The target was the type VI secretion system tube protein Hcp from Candidatus Rokubacteria bacterium.

Target sequence: MAESIWIKVDGCKGEATDSKHTDEIDVDTWHWGLAAPIDPAGTGLSAGETTASALTVSKTFDMASPNLILFCASQKPLGKVVLTQRKRGDSPIENVKITMENAVVASVQDSGSGDGVPVTESVAFAFTGVSIEYTPQKDDGTAGAAVTAGWDFAKNQKK

Starting nanobody (VHH) binder, numbered sequentially: QVQLVESGGGSVQAGGSLRLSCAASGYTFLILAMAWFRQAPGKGDERVAVIITLTGDTNYADSVKGRFTISQDNAKNTVYLQMNSLKPEDTALYYCASYYLTGSLIHLRNWGQGTQVTVSS

In silico complex, binder last:
């Protein structure tokens, strides 16, 4: 089974064994979104603010989990949190990298059962800035030029 | 939603000082960052100072470094801008902006109505 998503939290070791991501946290899924306040009816009452979700990951409970719980409870500033996703295939490349700045654990939700399945966990990270890097894979399997965008949420301006 | 109210503006002679306040109110939220902006007549907005509320880290525009200080009182959900050695070019509408978290949502474009600062020579 090939692991393909990792999240690195400084001071918080996970159980990843990948040679490039040793001791990072193995991640099953991630979700993130940004929404502008748009009123499709054109009423002019869409005075809401642009919102971003916290970046939410799902994972199996592991050695990082007690620390993530404590970080949430204490609102510990984490500095930089980095999510990396590697594209599957014969010549896999790391095609998505999301760097979160001034991060904090916003929530941790754990779920266990007595039916022998692993404990599952959902962790949400909030942040004041984000940088997204996408690296396409060329037809010959090598990495193409990366495309990067970032957003500093503290640069919001009065309208 | 968090409401921001600025206060402390007014008229002052060049070389004087003012202290601006920005108070946040609403449901219980986590403020991640606060910033002060200013808009001078005929000019665009300038980010004057920012504080990352979780770490206390600050950053300033070059035009105000050494003269302005941003600080916070997290118990009151309030940030301050101490403005010293004021110059006529500091004349502007000063307003604060916030990043704050509710549940899993980060609110990005939240700012107050502002407070006017006028510096006469």
């Amino acid at each position: 089974m090939a692991e393909s998503i990792w999240i690195k939290v400084d001071g918080c070791k996970g159980e990843a064994t990948d040679s490039k991501h040793t001791d990072e946290i193995d991640v099953d899924t991630w979700h993130w979104g940004l929404a502008a306040p748009i009123d499709p009816a054109g009423t002019g009452l869409s005075a809401g603010e642009t919102t971003a979700s916290a970046l939410t990951v799902s994972k199996t409970f592991d050695m990082a989990s007690p620390n993530l719980i404590l970080f949430c409870a204490s609102q510990k500033p984490l500095g930089k949190v980095v999510l990396t996703q590697r594209k599957r295939g014969d010549s896999p490349i790391e095609n998505v990298k999301i760097t979160m700045e001034n991060a904090v654990v916003a929530s941790v939700q754990d779920s266990g059962s007595g039916d022998g399945v692993p404990v599952t966990e959902s962790v949400a990270f909030a942040f004041t800035g984000v940088s997204i890097e996408y690296t396409p894979q060329k037809d010959d399997g090598t990495a193409g030029a990366a495309v990067t965008a970032g957003w500093d949420f503290a640069k919001n301006q009065k309208k | 939603q968090v409401q921001l109210v600025e206060s402390g503006g007014g008229s002052v002679q060049a070389g004087g000082s003012l202290r601006l306040s920005c108070a946040a109110s609403g449901y219980t939220f986590l403020i991640l960052a606060m910033a002060w902006f200013r808009q001078a007549p005929g000019k665009g907005d300038e980010r004057v100072a920012v504080i990352i509320t979780l770490t206390g880290d600050t950053n300033y525009a070059d035009s105000v470094k050494g003269r302005f200080t941003i600080s916070q009182d997290n118990a009151k959900n309030t940030v301050y801008l101490q403005m010293n050695s004021l110059k006529p070019e500091d004349t502007a509408l000063y307003y604060c902006a916030s990043y704050y978290l509710t549940g899993s949502l980060i609110h990005l474009r939240n700012w107050g109505q502002g407070t006017q600062v006028t510096v006469s020579s």

All structures and binding outcomes here were computational predictions, and none was measured.

The first round put S104Y into CDR3 of the starting design, which served as the initial template, and the computed result was flat for binding. The tyrosine kept the serine's backbone hydrogen bond with target A54, added hydrogen bonds to target S107 and Q109, and lay against target A124. These extra contacts brought no evident benefit, and the substitution was dropped.

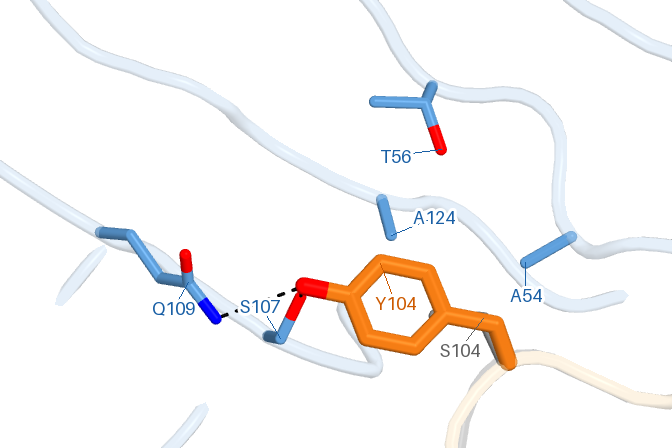
S104Y near target A54, S107, Q109 and A124, with the old side chain in gray, the new one in orange and target residues in blue. These views use one predicted model apiece and draw its polar contacts as dashes; the discussion ignores those that don't recur across predictions.

Variant T55S, in CDR2, behaved as an improved binder in the predictions. Serine touched target P77 just as threonine had, while binder framework residue R47 gained a hydrogen bond to the backbone of target K155. Removing a methyl group may have let the binder settle differently, though the local contact did not explain the gain. This variant became the template.

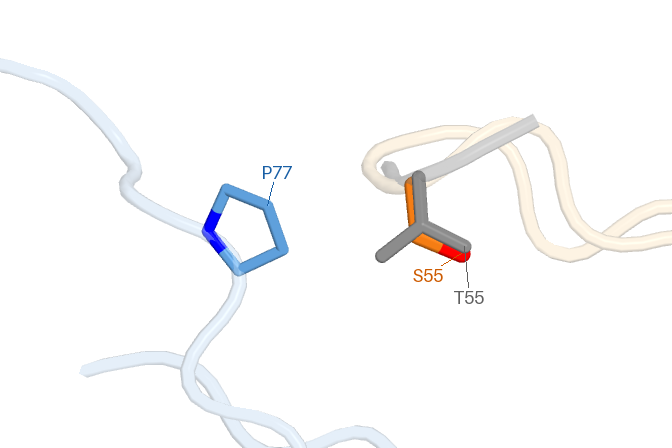
T55S beside target P77.

The variant combining V50I, I52H, L108Y and R109K was predicted to bind about as strongly as the template. In CDR2, I50 and H52 kept their predecessors' contacts with target A154 and N102, respectively. In CDR3, Y108 retained the backbone pairing with target T50, lost a hydrogen bond to target E49, and reached target F153 and the backbone of F127. K109 lost the arginine's hydrogen bond to the backbone of target G48. Gains and losses may have cancelled, and none of the substitutions was kept.

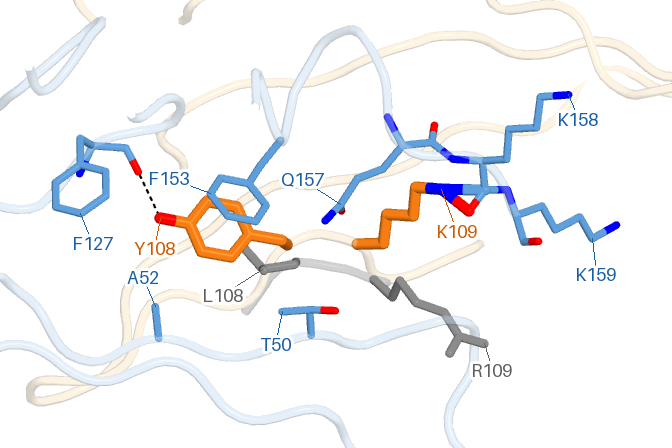
L108Y and R109K with target residues including T50, A52, F127 and F153.

Next came A33F in CDR1, and against the template this variant was modelled to bind more weakly. Alanine had only grazed target T128, whereas phenylalanine pressed against target T128, F153 and A154. The poorer result despite wider contact suggested too little room for a ring, and the template kept A33.

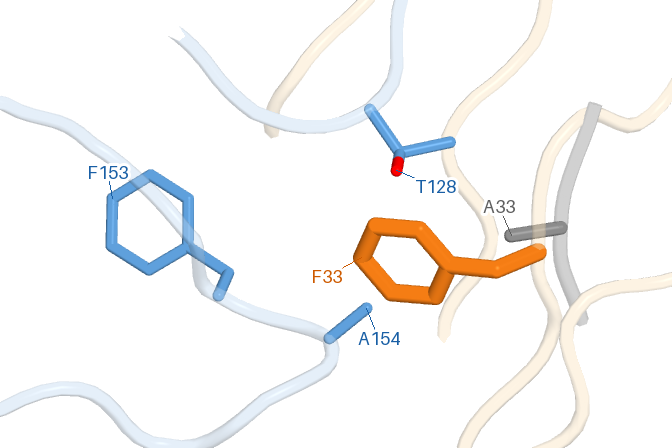
A33F facing target T128, F153 and A154.

Computed against the template, L54F in CDR2 was negative for binding. Leucine had rested on target V104, and phenylalanine extended that contact to target Q75 and P77, while binder L32 came against target A126. The contacts showed no clear cause, although a rigid ring may have fitted this patch less well than leucine. The substitution was discarded.

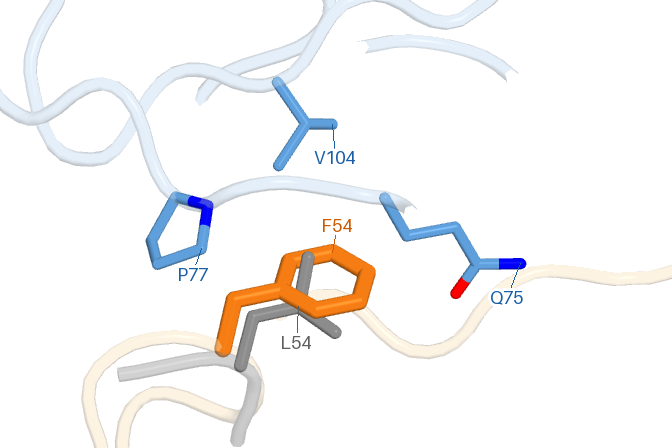
L54F with target Q75, P77 and V104.

Variant H107M, in CDR3, was predicted to be a greatly improved binder. Histidine had leaned on target E49, but methionine paired its backbone with target A52 and nestled against target A52, A126 and F127, a role previously held by binder I106. The binder shifted: its L105 replaced S104 as the backbone partner of target A54, its N59 hydrogen-bonded to target K155, and its R109 to the backbone of target F153. CDR3 had in effect slid by one residue along the target strand, plausibly because flexible, nonpolar methionine suited that hydrophobic patch. The template now carried T55S and H107M.

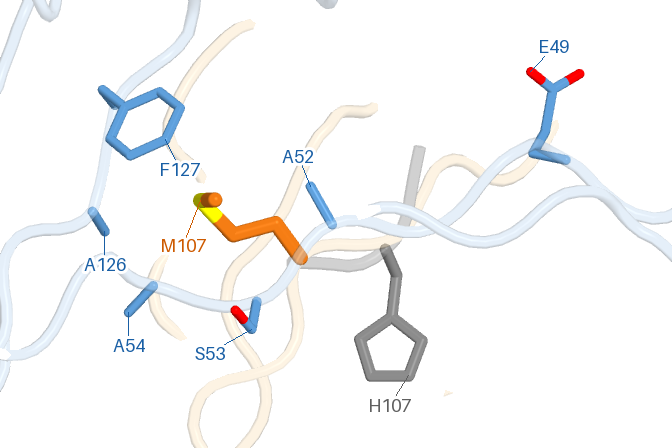
H107M among target E49, A52, A54, A126 and F127.

The variant with L54V, N59W, L101R and L105V was expected to bind far less strongly than this template. Binder V105 lost the backbone pairing with target A54, and W59 lost the hydrogen bond to target K155. Binder R101 gave up target A126 and hydrogen-bonded to target Q75, while V54 moved from target V104 to P77. The binder also changed position, and its Y99 came away from target T128 and F153. No single substitution could be blamed, and all were dropped.

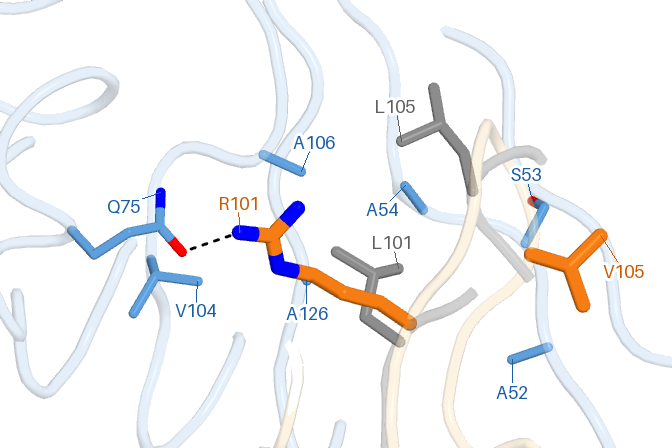
L105V and L101R with target A52, S53, A54, Q75, A106 and A126.

When A33F was tried again, now on the template containing M107, the variant's predicted binding was weaker. Alanine already touched target A154 here, and the ring added target T128 and F153. Meanwhile binder Y99 lost contact with target T128, and binder N59 and W111 lost their hydrogen bonds to target K155 and E49. The ring appeared to crowd its neighbours, so alanine stayed.

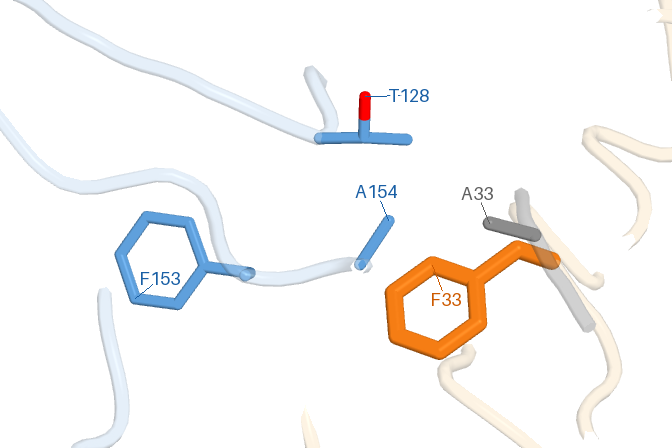
A33F alongside target T128, F153 and A154.

The computed effect of M107V was strongly negative for binding. Valine lost methionine's backbone pairing with target A52 and its packing against target A52, A126 and F127, and merely brushed target T50. The hydrogen bonds from binder N59 and W111 also disappeared. Hydrophobicity alone seemed insufficient, as a short, branched side chain probably lacked the necessary reach. The template kept M107.

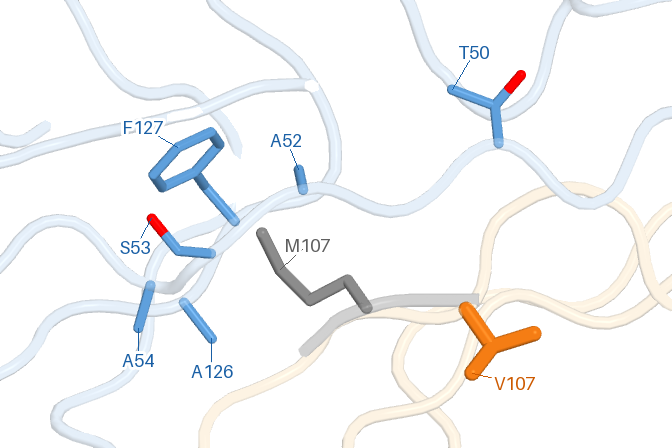
M107V with target T50, A52, A126 and F127.

A variant bearing S55E, N59A, L101W and R109Y was modelled as a severely compromised binder. Binder R109 had formed a salt bridge with target E49 and a hydrogen bond to the backbone of target F153, whereas tyrosine only lay against E49. Binder A59 could not hydrogen-bond to target K155, W101 kept leucine's contacts with target A106 and A126, and E55 met target N102. The lost polar interactions were a plausible cause, though no substitution was isolated, and the template stood.

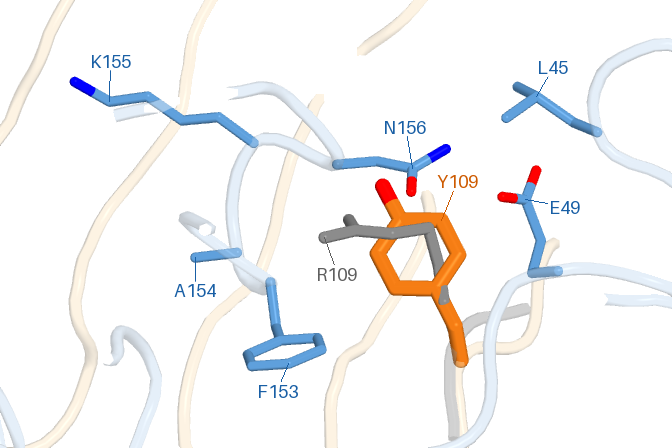
R109Y near target E49, F153, A154 and N156.

The I106Q variant, altered in CDR3, was predicted to bind about as strongly as the template. Since the loop had slid, isoleucine had only skimmed target T51, A52 and S53, and glutamine settled against S53. The position seemed peripheral enough to accept a polar side chain, but the substitution was not carried forward.

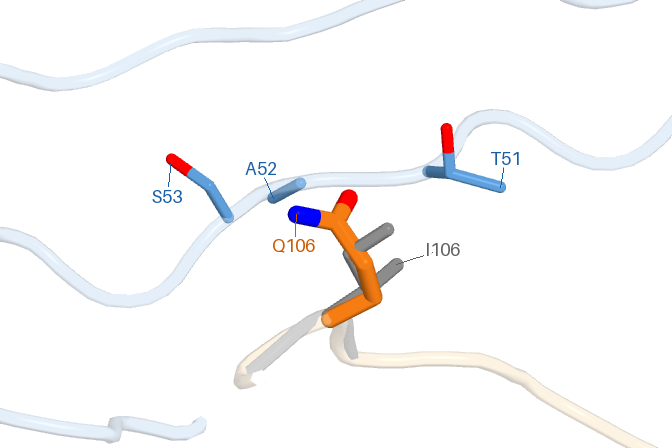
I106Q beside target T51, A52 and S53.

Set against the template, the L54Y variant bound much more weakly in the predictions. Tyrosine kept leucine's contact with target V104, added target P77 and N102, and hydrogen-bonded to the N102 backbone. Elsewhere, binder A33 and L101 parted from target A154 and A106, and binder W111 lost its hydrogen bond to target E49. Accommodating the ring may have disturbed the wider interface, and leucine was retained.

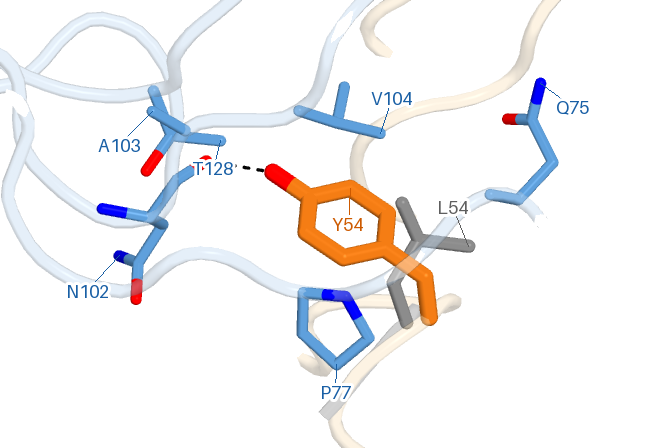
L54Y with target P77, N102 and V104.

In the computed comparison, Y99D in CDR3 was strongly negative for binding. Tyrosine had packed against target T128 and F153, but aspartate scarcely reached F153. Binder A33 and N59 also lost hold of target A154 and K155. A short, charged side chain was probably a poor match for this largely nonpolar surface, and the template was unchanged.

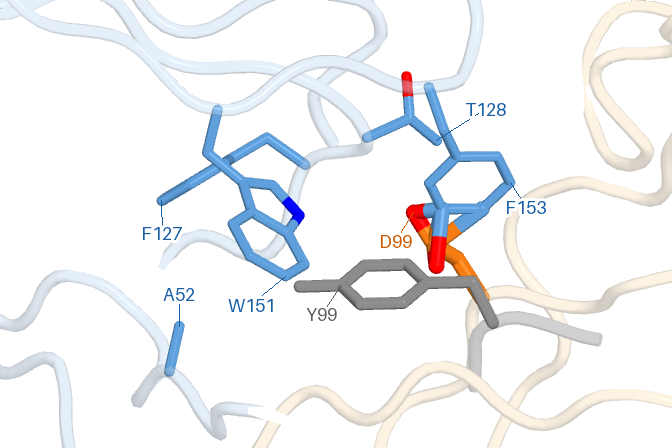
Y99D among target F127, T128, W151 and F153.

Variant Y99L behaved as a compromised binder when modelled. Leucine still contacted target T128 and F153, but CDR3 slipped back to its earlier pairing, with binder S104 and I106 replacing L105 and M107 opposite target A54 and A52. Binder N59 also lost its hydrogen bond to target K155. An aromatic ring at position 99 may have helped hold the loop in place, and the substitution was set aside.

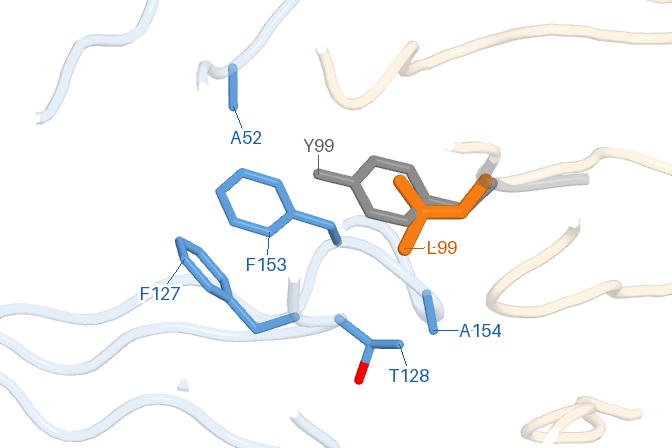
Y99L with target A52, T128 and F153.

The L105N variant was expected to bind about as well as the template. Asparagine preserved the backbone pairing with target A54, packed against that residue and added a hydrogen bond to target S107. The new bond may only have repaid the cost of removing water from the polar groups. The template did not change.

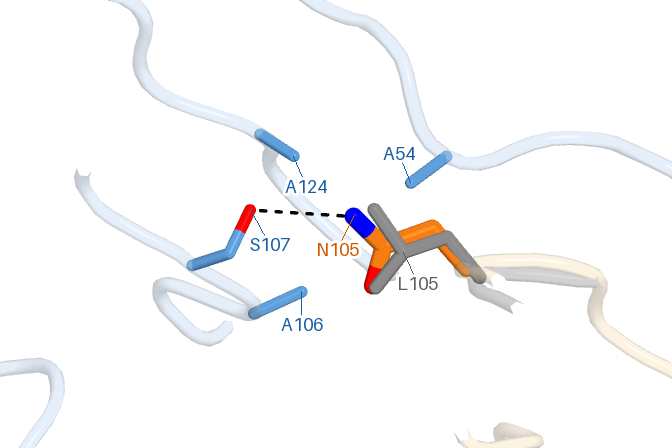
L105N near target A54, A106, S107 and A124.

With F29R, Y99F, L105N and L108E together, the variant was predicted to bind more tightly than the template. In CDR1, F29 had made no lasting contact, whereas arginine hydrogen-bonded to the backbone of target A106. Binder F99 kept a ring against target T128 and F153, N105 again bonded to target S107, and E108 touched target T51 as leucine had. Since L105N alone had been neutral, the gain presumably needed at least one of the others, but none could be singled out. All four entered the template.

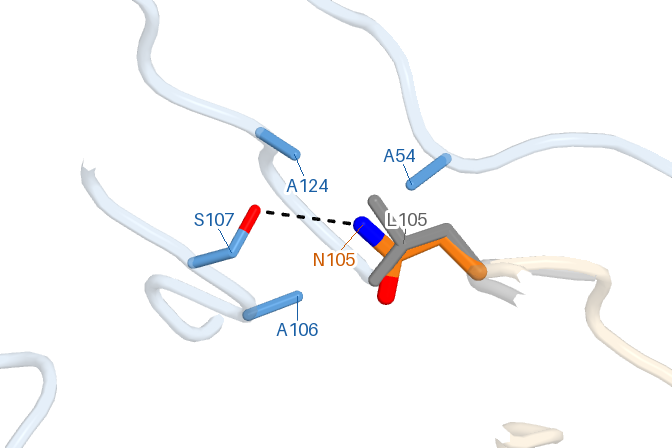
L105N, one of this round's substitutions, with target A54, A106, S107 and A124.

Computed against that template, L32G in CDR1 was strongly negative for binding. Leucine had rested on target A126, while glycine made only glancing contact with target T128. Binder R29 and I31 picked up target Q75, and binder L54 left target P77. Removing the side chain probably opened a gap and loosened the loop, so L32 stayed.

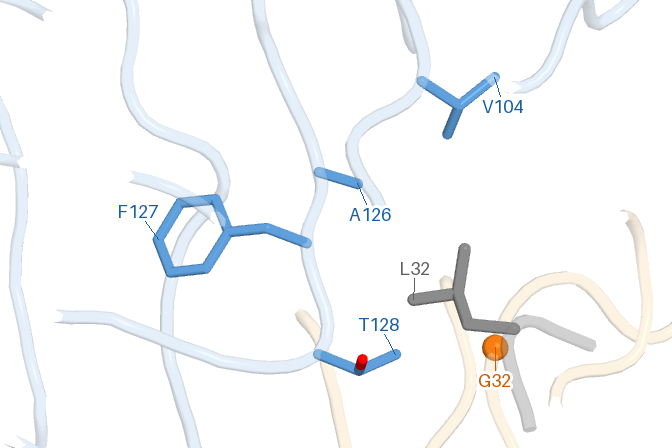
L32G with target V104, A126, F127 and T128.

Variant L32I was modelled as a compromised binder. Isoleucine lay against target T128 instead of A126, and binder A33 lost contact with target A154. Because the two side chains are the same size, the result suggested that leucine's shape mattered for reaching target A126. The substitution was not kept.

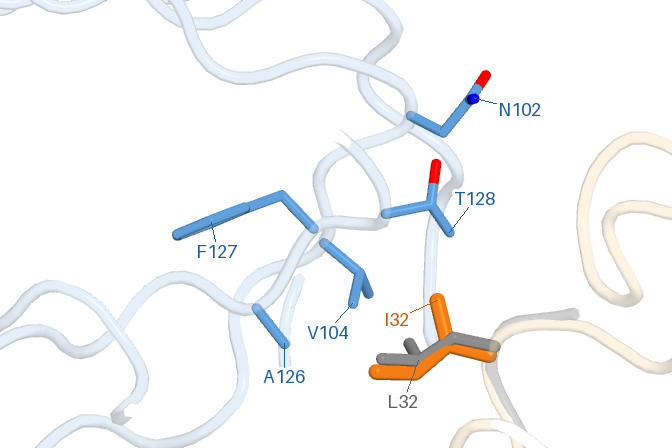
L32I with target N102, V104, A126 and T128.

The best design overall carried F29R, T55S, Y99F, L105N, H107M and L108E, and its predicted binding was far better than that of the starting nanobody.

Final sequence: QVQLVESGGGSVQAGGSLRLSCAASGYTRLILAMAWFRQAPGKGDERVAVIITLSGDTNYADSVKGRFTISQDNAKNTVYLQMNSLKPEDTALYYCASFYLTGSNIMERNWGQGTQVTVSS

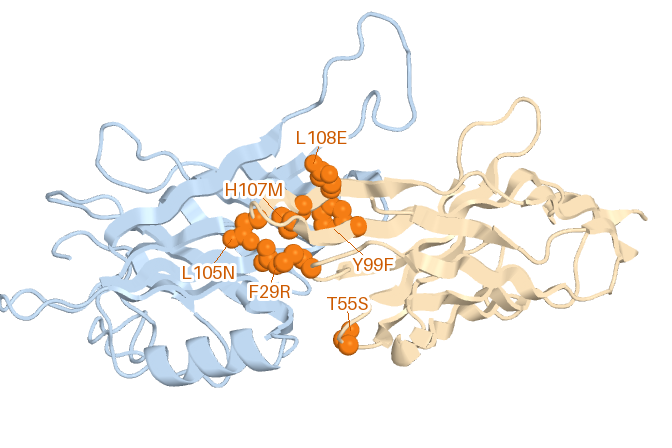
The whole final complex, with the target in pale blue, the binder in pale orange and side chains that differ from the start as orange spheres.

Taken together, the predictions favored a binder whose CDR3 paired its backbone with target A52 and A54, through binder positions 107 and 105. The clearest single gain came from a long, flexible, nonpolar methionine at 107, lying against target A52, A126 and F127. They also favored an aromatic residue at binder 99 against target T128 and F153, leucines at binder 32 and 54 against target A126 and V104, a small alanine at 33, and serine over threonine at 55.

Around this core, the favored design made polar contacts from binder R109 and W111 to target E49, and from binder R29 to the backbone of target A106, although none of these residues was tested alone. Binder positions 105 and 106 tolerated polar amide side chains. The predictions disfavored aromatic rings at binder 33 and 54, valine at 107, aspartate or leucine at 99, and glycine or isoleucine at 32. Extra contacts often brought no predicted gain, particularly when they came at the expense of existing ones.